# Walking Across the Surface of a DUF3090 Family Protein

## The surface under the binder

The target is a DUF3090 family protein from Chloroflexota, and the binder, a 64-residue minibinder, covers a patch made of two unlike halves. One half is helical and studded with acidic side chains; the other is the exposed backbone of a strand. Both the structures and the binding outcomes described here came from computation; nobody measured them at the bench.

Target sequence: MIDMPFAFGALSNSDDDIYPVTRITTGAVGEPGRRLFILQAHVGDEPFSWVVEKDQVRALGRAIPELLADVRREFPELGDPLIAATPNLELSVPFEPIFRVGSLGVSYDRLHDMVVLTLVDAEALRDDLEQDADAETGQNIHLTRGQAFLLSQQTERVVAAGRPICPACGEPINDFGHFCLPLQRRAGEYLQ

Starting binder sequence: PDAYRLAKPTYRDPDGVGIYILLVPADADVTPVAERLPDGRVRAYFEVELADGTLRTYSDPASR

On the target, the helical half ran from Asp55 to Glu74, with small and greasy residues (Ala59, Ala63, Leu67) set among acids (Glu66, Asp70, Glu74). The strand half ran from Ser103 to Asp109. The binder's strand 2 lay along it, with backbone hydrogen bonds from Ile19, Ile21 and Leu23 to target Tyr108, Val106 and Leu104. The binder's strand 1 supplied Tyr4, Leu6 and Lys8 to the helical half, and its strand 5 placed Arg56 and Tyr58 near target Leu125 and Ser103.

## Strand 2 and the tail loop

The first mutant paired Arg12→Lys in strand 1 with Tyr20→Arg in strand 2. The way I see it, Arg12→Lys with Tyr20→Arg is a predicted loss for binding, so the starting design remained the running best. Arg12 had made no steady contact, while Tyr20 had rested against target Ser107. The model found no dependable placement for the mutant, so there are no new contacts to read. Losing the aromatic ring at position 20 may have contributed.

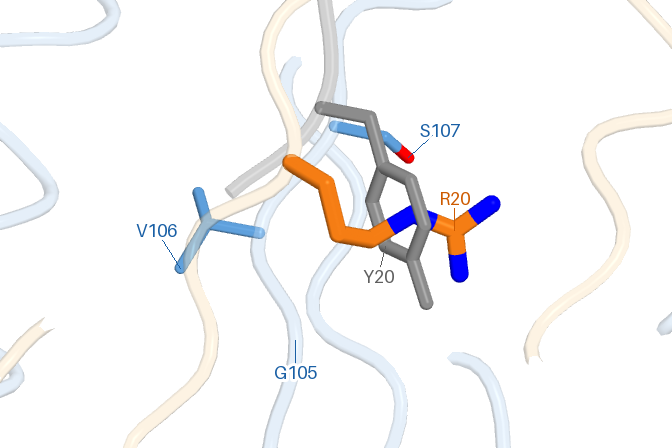
The binder mutation Tyr20→Arg beside target residues Gly105, Val106 and Ser107, with the old side chain in gray, the new one in orange and the target in blue. In every panel, a dashed line is a polar contact in that particular model; some don't hold up in repeat predictions, and the text doesn't count them.

The next mutant joined Tyr20→Phe to Ala62→Val, in the loop near the binder's C-terminus. In the Tyr20→Phe, Ala62→Val variant, predicted recognition of the target was far improved over the running best, and it took over that role. Phe20 stayed against Ser107. Ala62 had touched nothing steadily, but Val62 met target Ser107, Asp109 and Val116, plausibly because its side chain is larger. The two mutations arrived together, so neither can claim the gain alone.

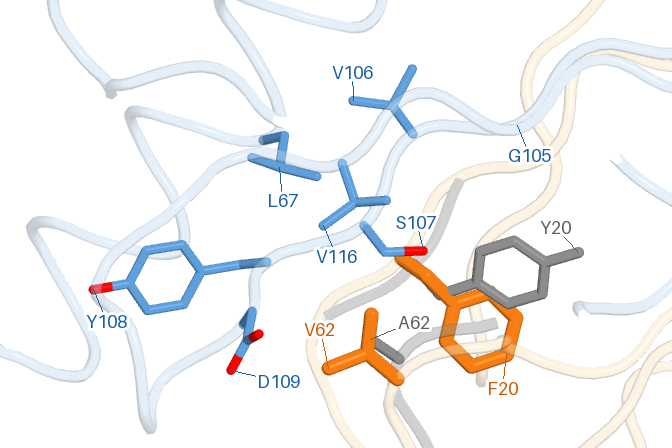
The mutations Tyr20→Phe and Ala62→Val near target residues Ser107, Asp109 and Val116.

Then came Leu23→Tyr, in strand 2, with Val62→Thr. Flag on Leu23→Tyr plus Val62→Thr: a large predicted affinity loss, and the running best was kept. Leu23 had sat against target Gln56, Ala59 and Leu104, and Val62 had kept its three contacts. The mutant gave no trustworthy pose. Tyrosine is bulkier and more polar than leucine, which may have suited this partly greasy spot poorly.

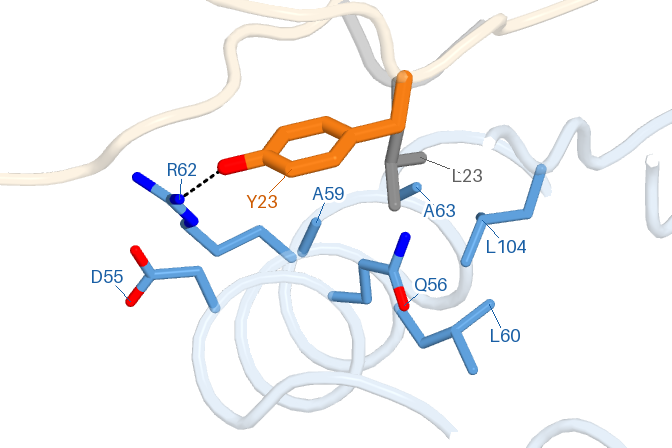
The mutation Leu23→Tyr near target residues Gln56, Ala59 and Leu104.

Another mutant combined Ile21→Val, in strand 2, with Asp60→Tyr, in the tail loop. With Ile21→Val and Asp60→Tyr in place, the binder appeared to underperform the running best in the predictions, and it was set aside. Val21 kept target Ala63, Leu67 and the backbone pairing with Val106, but lost Glu66. Asp60 had hydrogen-bonded to Ser107; Tyr60 instead lay against Gly105 and Thr118, and the whole pose shifted. The lost polar contact at Ser107 is one possible reason.

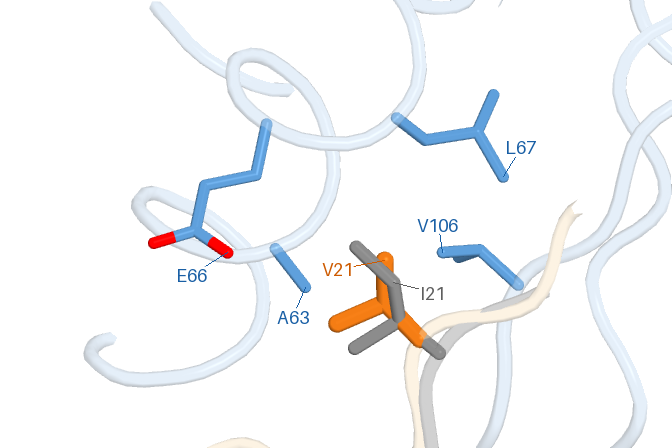
The mutation Ile21→Val near target residues Ala63, Glu66, Leu67 and Val106.

## The outer strand and the acidic rim

Next, Leu22→Glu in strand 2 was tried with Ser59→Tyr in strand 5. Mutant Leu22→Glu, Ser59→Tyr; the predicted target binding was enhanced, and this became the running best. Residue 22 grazed target Ser103, Leu104 and Gly105 both before and after. Ser59 had hydrogen-bonded to Asp132 and touched Asp134, whereas Tyr59 rested on Asp132 alone. Nearby, Thr57, Tyr58 and Pro61 each lost a contact with target Ala133 or Ala135. The contacts therefore don't explain the improvement.

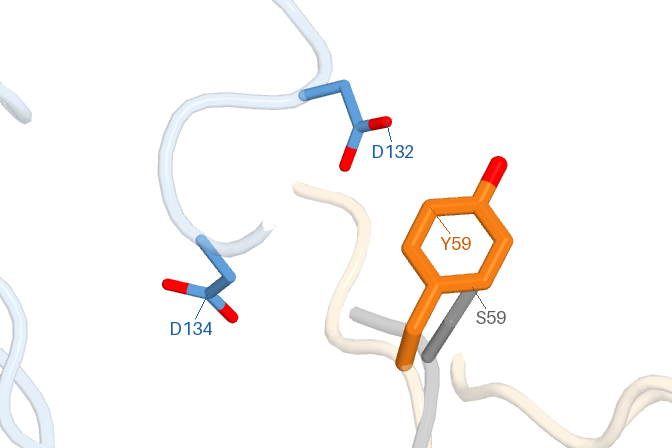
The mutation Ser59→Tyr near target residues Asp132 and Asp134.

Attention then moved to strand 1, with Lys8→Pro and Arg12→Lys. The way I see it, Lys8→Pro with Arg12→Lys is a heavy predicted loss for binding, and the running best stood. Lys8 had formed salt bridges with target Glu66 and Asp70. Arg12 had done the same with Asp70 and Glu74, though it also sat near the like-charged Arg73. No reliable pose emerged for the mutant. Proline carries no positive charge to offer those acids, which may be part of the problem.

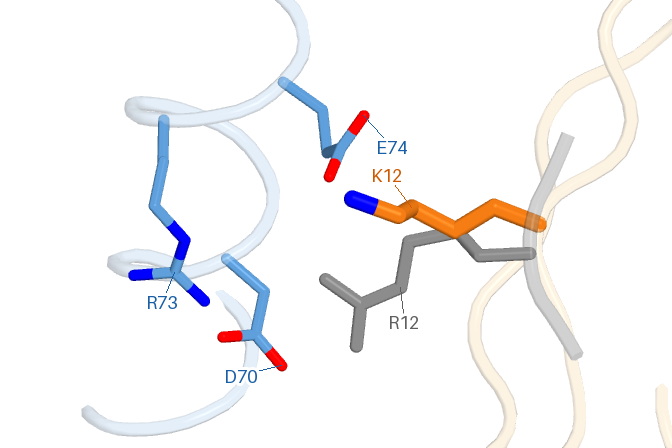
The mutation Arg12→Lys, laid onto the running best's pose, near target residues Asp70, Arg73 and Glu74.

The following mutant carried Ala3→His, in the N-terminal loop, and Arg12→Val. In the Ala3→His, Arg12→Val variant, predicted recognition of the target was far poorer than in the running best, which went forward unchanged. His3 gained hydrogen bonds to target Asp55, one of them through its backbone. Val12, however, only grazed Glu74, and both of Arg12's salt bridges were gone. The pose also shifted, costing Lys8 its packing on Glu66 and Tyr58 its contact with Ser103. An uncharged valine cannot pair with acids, a likely contributor here.

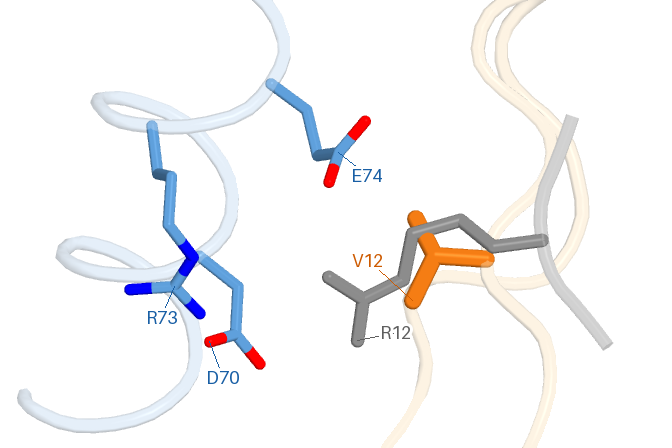
The mutation Arg12→Val near target residues Asp70, Arg73 and Glu74.

In strand 5, Tyr58→His was tested alongside Val62→Ala. Flag on Tyr58→His plus Val62→Ala: a possible affinity loss by prediction, so neither was adopted. Tyr58 had packed on target Ser103; His58 turned up against Gly105 and Thr118 in a shifted pose. Val62 had been touching Asp109, and Ala62 made no steady contact, as might be expected of a smaller side chain. Glu22 picked up a hydrogen bond to Ser103, but Arg12 lost its salt bridge with Asp70.

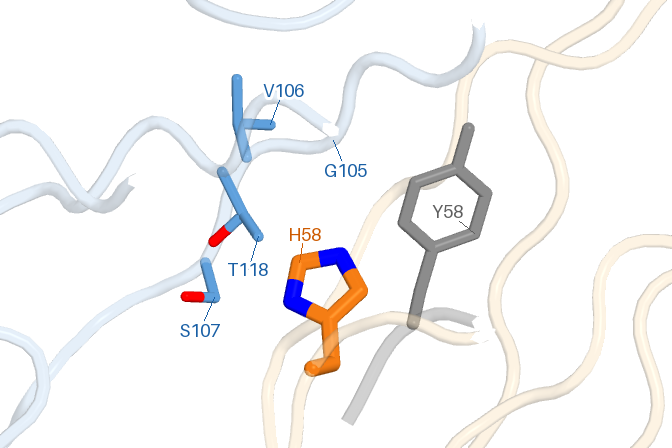
The mutation Tyr58→His, with the old binder laid onto the new pose, near target residues Gly105, Ser107 and Thr118.

## Tyr4, Ile19 and the helical face

Tyr4→Asn, in strand 1, came next, together with Val62→Ile. With Tyr4→Asn and Val62→Ile in place, the binder appeared to fall far short of the running best in the predictions, and the running best held. Tyr4 had hydrogen-bonded to target Glu53 and lain across Glu53, Asp55 and Gln56. The model gave no firm placement for the mutant. Asparagine is much smaller and has no ring, so it may have covered this surface poorly.

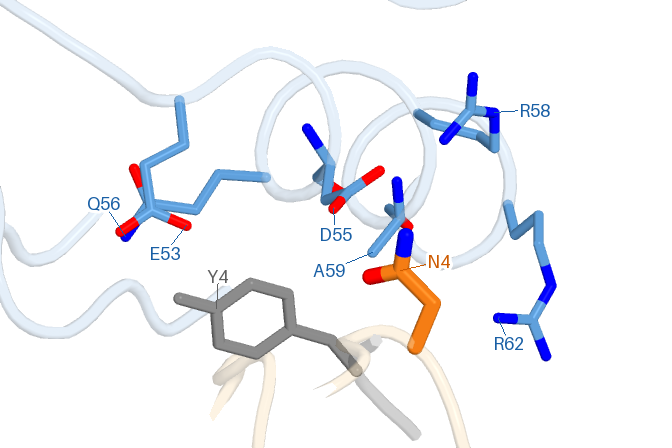
The mutation Tyr4→Asn, laid onto the running best's pose, near target residues Glu53, Asp55 and Gln56.

The next pair was Ile19→Lys, in strand 2, and Tyr59→Ser, which restored the starting residue at position 59. Mutant Ile19→Lys, Tyr59→Ser; the predicted target binding was sharply diminished, and both mutations were dropped. Ile19 had packed on target Leu67, Glu74, Phe75 and Tyr108 while pairing backbones with Tyr108. Tyr59 had rested on Asp132. The mutant's pose was too uncertain to interpret. A charged lysine probably sat badly beside Leu67 and Phe75.

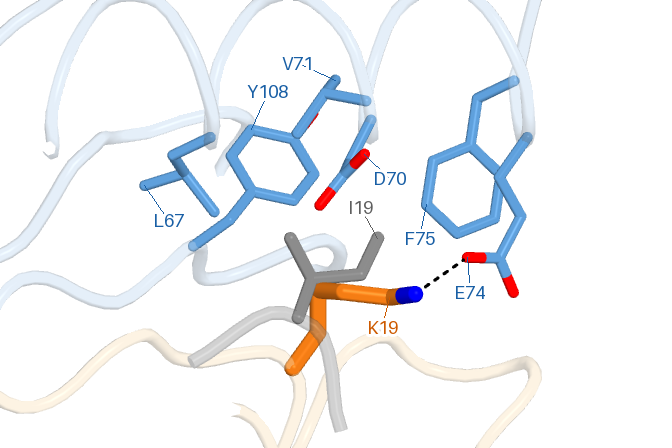
The mutation Ile19→Lys near target residues Leu67, Glu74, Phe75 and Tyr108.

Asp2→Trp, in the N-terminal loop, was then combined with Tyr4→Ser. The way I see it, Asp2→Trp with Tyr4→Ser is a large predicted loss for binding, and the running best survived intact. Asp2 had formed a salt bridge with target Arg62, and Tyr4 had its usual contacts with Glu53, Asp55 and Gln56. Again there was no pose worth trusting. Tryptophan has no negative charge to answer Arg62, which may have hurt.

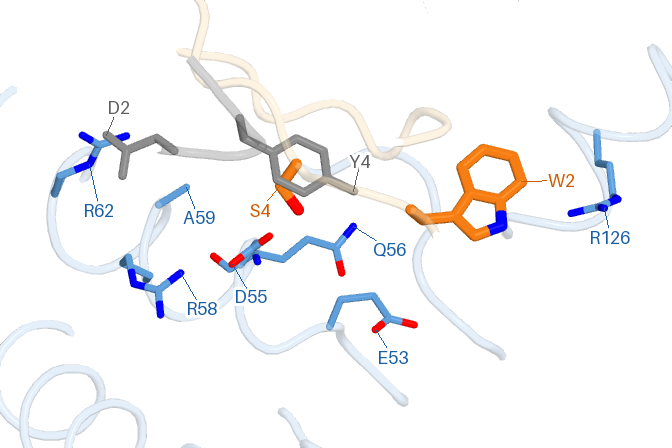
The mutations Asp2→Trp and Tyr4→Ser near target residues Glu53, Asp55, Gln56 and Arg62.

A further mutant held Tyr4→Thr and Tyr58→Phe. In the Tyr4→Thr, Tyr58→Phe variant, predicted recognition of the target was far poorer than in the running best, which was retained. Thr4 touched Asp55 and Ala59 but gave up Glu53, its hydrogen bond included, and Gln56. Phe58, by contrast, kept Ser103 and added Leu125. Contacts from Ala3, Lys8 and Arg12 to the helical face also thinned. The smaller residue at position 4 is a plausible cause, though not an isolated one.

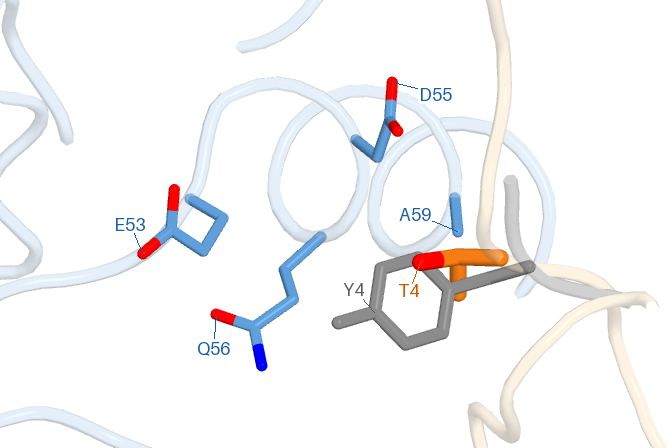
The mutation Tyr4→Thr near target residues Glu53, Asp55, Gln56 and Ala59.

Lys8→Leu was next, paired with a return of Ile21→Val. Flag on Lys8→Leu plus Ile21→Val: a large predicted affinity loss, leaving the running best in place. Lys8 had bridged target Glu66 and Asp70; Ile21 had packed on Ala63, Glu66 and Leu67. No credible pose was found, so the new contacts are unknown. Leucine is uncharged, and trading away a positive charge facing two acids may well have been costly.

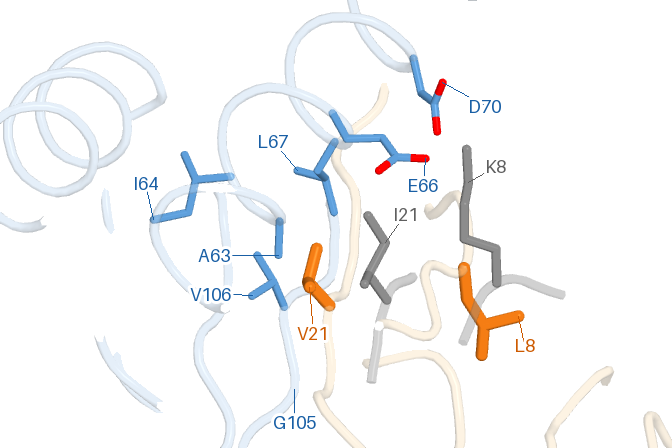
The mutations Lys8→Leu and Ile21→Val, laid onto the running best's pose, near target residues Ala63, Glu66, Leu67 and Asp70.

Strand 1 then received Tyr4→Phe and Leu6→Ala. With Tyr4→Phe and Leu6→Ala in place, the binder appeared to underperform the running best by a wide predicted margin and was not kept. Phe4 still lay on target Asp55 and Gln56 but lost Glu53 and the hydrogen bond there, since phenylalanine lacks tyrosine's hydroxyl. Leu6 had packed on Arg62 and Ala63, while the smaller Ala6 merely grazed Glu66. Arg12 lost its bridge to Asp70 as well. The two mutations cannot be separated.

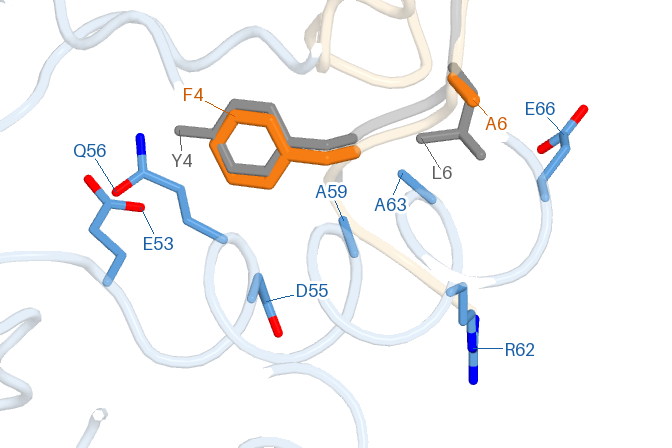
The mutations Tyr4→Phe and Leu6→Ala near target residues Glu53, Gln56, Arg62 and Ala63.

## Position 20 and its surroundings

Lys8→Arg was tried together with Phe20→Pro. Mutant Lys8→Arg, Phe20→Pro; the predicted target binding was greatly diminished, and the running best continued. Lys8 had its two salt bridges, and Phe20 lay on target Ser107. The mutant produced no dependable pose. Arginine keeps the positive charge, so charge alone does not account for the result; loss of the aromatic ring at position 20 may have mattered more.

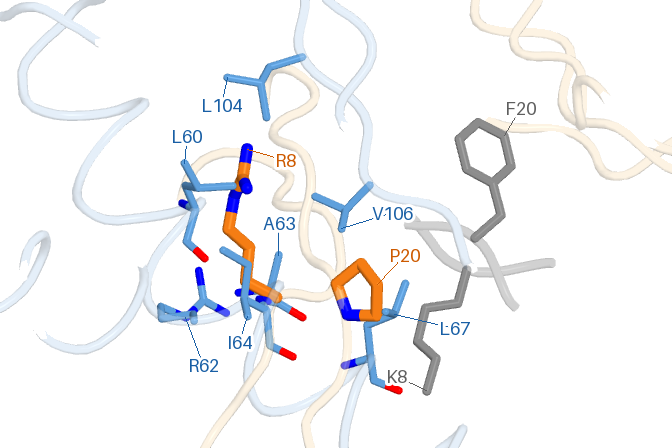
The mutations Lys8→Arg and Phe20→Pro, laid onto the running best's pose, near target residues Ala63, Leu67, Leu104 and Val106.

Another mutant at the same site paired Phe20→Val with Arg56→Ile, in strand 5. The way I see it, Phe20→Val with Arg56→Ile is a severe predicted loss for binding, and neither mutation was carried on. Val20 only skimmed target Val106 and Ser107. Ile56 still packed on Leu125 but could not replace the hydrogen bond Arg56 had made to that residue's backbone. The pose shifted, and Arg12 lost its bridge to Asp70. The loss of a polar side chain at position 56 may have contributed.

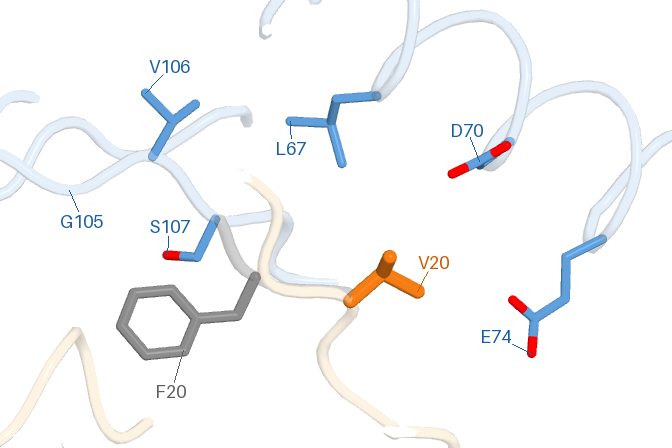
The mutation Phe20→Val near target residues Gly105, Val106 and Ser107.

Phe20→Trp followed, with Val62→Ala once more. In the Phe20→Trp, Val62→Ala variant, predicted recognition of the target was poorer than in the running best, which stayed put. Trp20 kept its contact with Ser107. Ala62 lost Asp109 and just brushed Tyr108, and Arg12 no longer packed on Asp70. The shrunken side chain at position 62 is a reasonable suspect, but the bulkier ring at position 20 cannot be excluded.

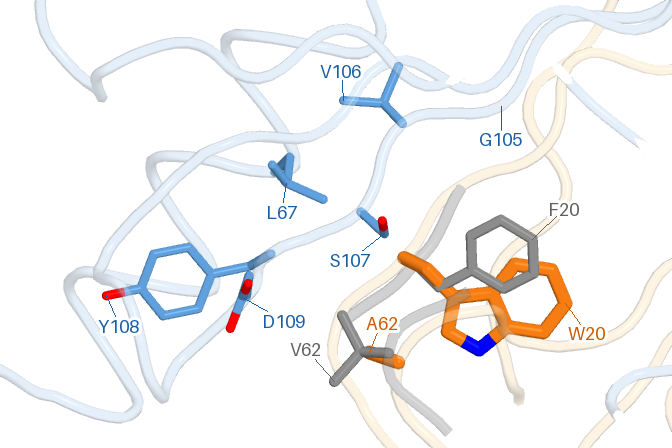
The mutations Phe20→Trp and Val62→Ala near target residues Ser107, Tyr108 and Asp109.

Pro9→Leu, in strand 1, was then joined to Phe20→Tyr, which restored the starting residue at position 20. Flag on Pro9→Leu plus Phe20→Tyr: a possible affinity gain by prediction, and this mutant became the running best. Residue 9 made no steady target contact before or after, and Tyr20 touched Gly105, Val106 and Ser107 only lightly. Val17 gained target Glu74 and Ile19 gained Asp70, yet Arg12 lost its bridge to Asp70. These mixed changes don't clearly explain the gain.

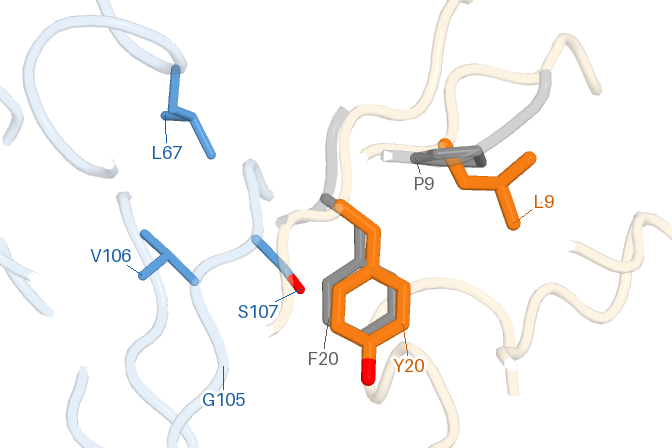
The mutations Pro9→Leu and Phe20→Tyr near target residues Gly105, Val106 and Ser107.

## What this target wants from a binder

That last mutant was the overall best, predicted to bind far better than the starting design. It differed from the start by Pro9→Leu, Leu22→Glu, Ser59→Tyr and Ala62→Val.

Final binder sequence: PDAYRLAKLTYRDPDGVGIYIELVPADADVTPVAERLPDGRVRAYFEVELADGTLRTYYDPVSR

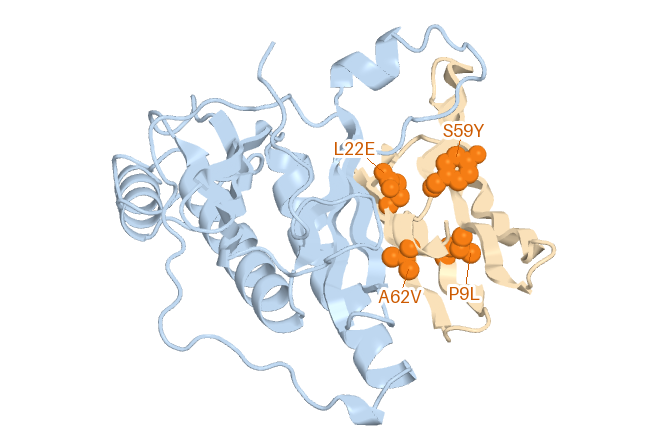
The whole final complex, with the target in pale blue, the binder in pale orange and the side chains that differ from the start as orange spheres.

Against the helical half, the predictions favor a tyrosine at position 4, reaching target Glu53, Asp55 and Gln56. Asparagine, serine, threonine and phenylalanine all fared far worse there, though always alongside a second mutation. They also favor keeping Lys8 opposite Glu66 and Asp70: proline, leucine and even arginine came with large losses, so a positive charge may be necessary without being sufficient. Asp2 suits Arg62, and Leu6 covers Arg62 and Ala63. Arg12 is less clear-cut. Mutants that changed it did worse, yet the final design did without its steady contacts.

Along the target's strand, the predictions favor greasy, branched side chains at positions 19, 21 and 23, with backbone pairing to Tyr108, Val106 and Leu104. Lysine at 19, valine at 21 and tyrosine at 23 all appeared in losing pairs. Position 20 did best with phenylalanine or tyrosine; arginine, proline and valine accompanied losses, as did tryptophan.

At the far edge, Tyr58 by Ser103, Asp60 by Ser107 and Arg56 by Leu125 are worth keeping. Valine at 62 was present in every improved design, and alanine, threonine and isoleucine each turned up in poorer ones. Because every mutant carried two mutations, these are leanings, not proofs. What the predictions advise against is removing charge that faces opposite charge, shrinking Tyr4 or Leu6, and placing a charged side chain among the greasy contacts of strand 2.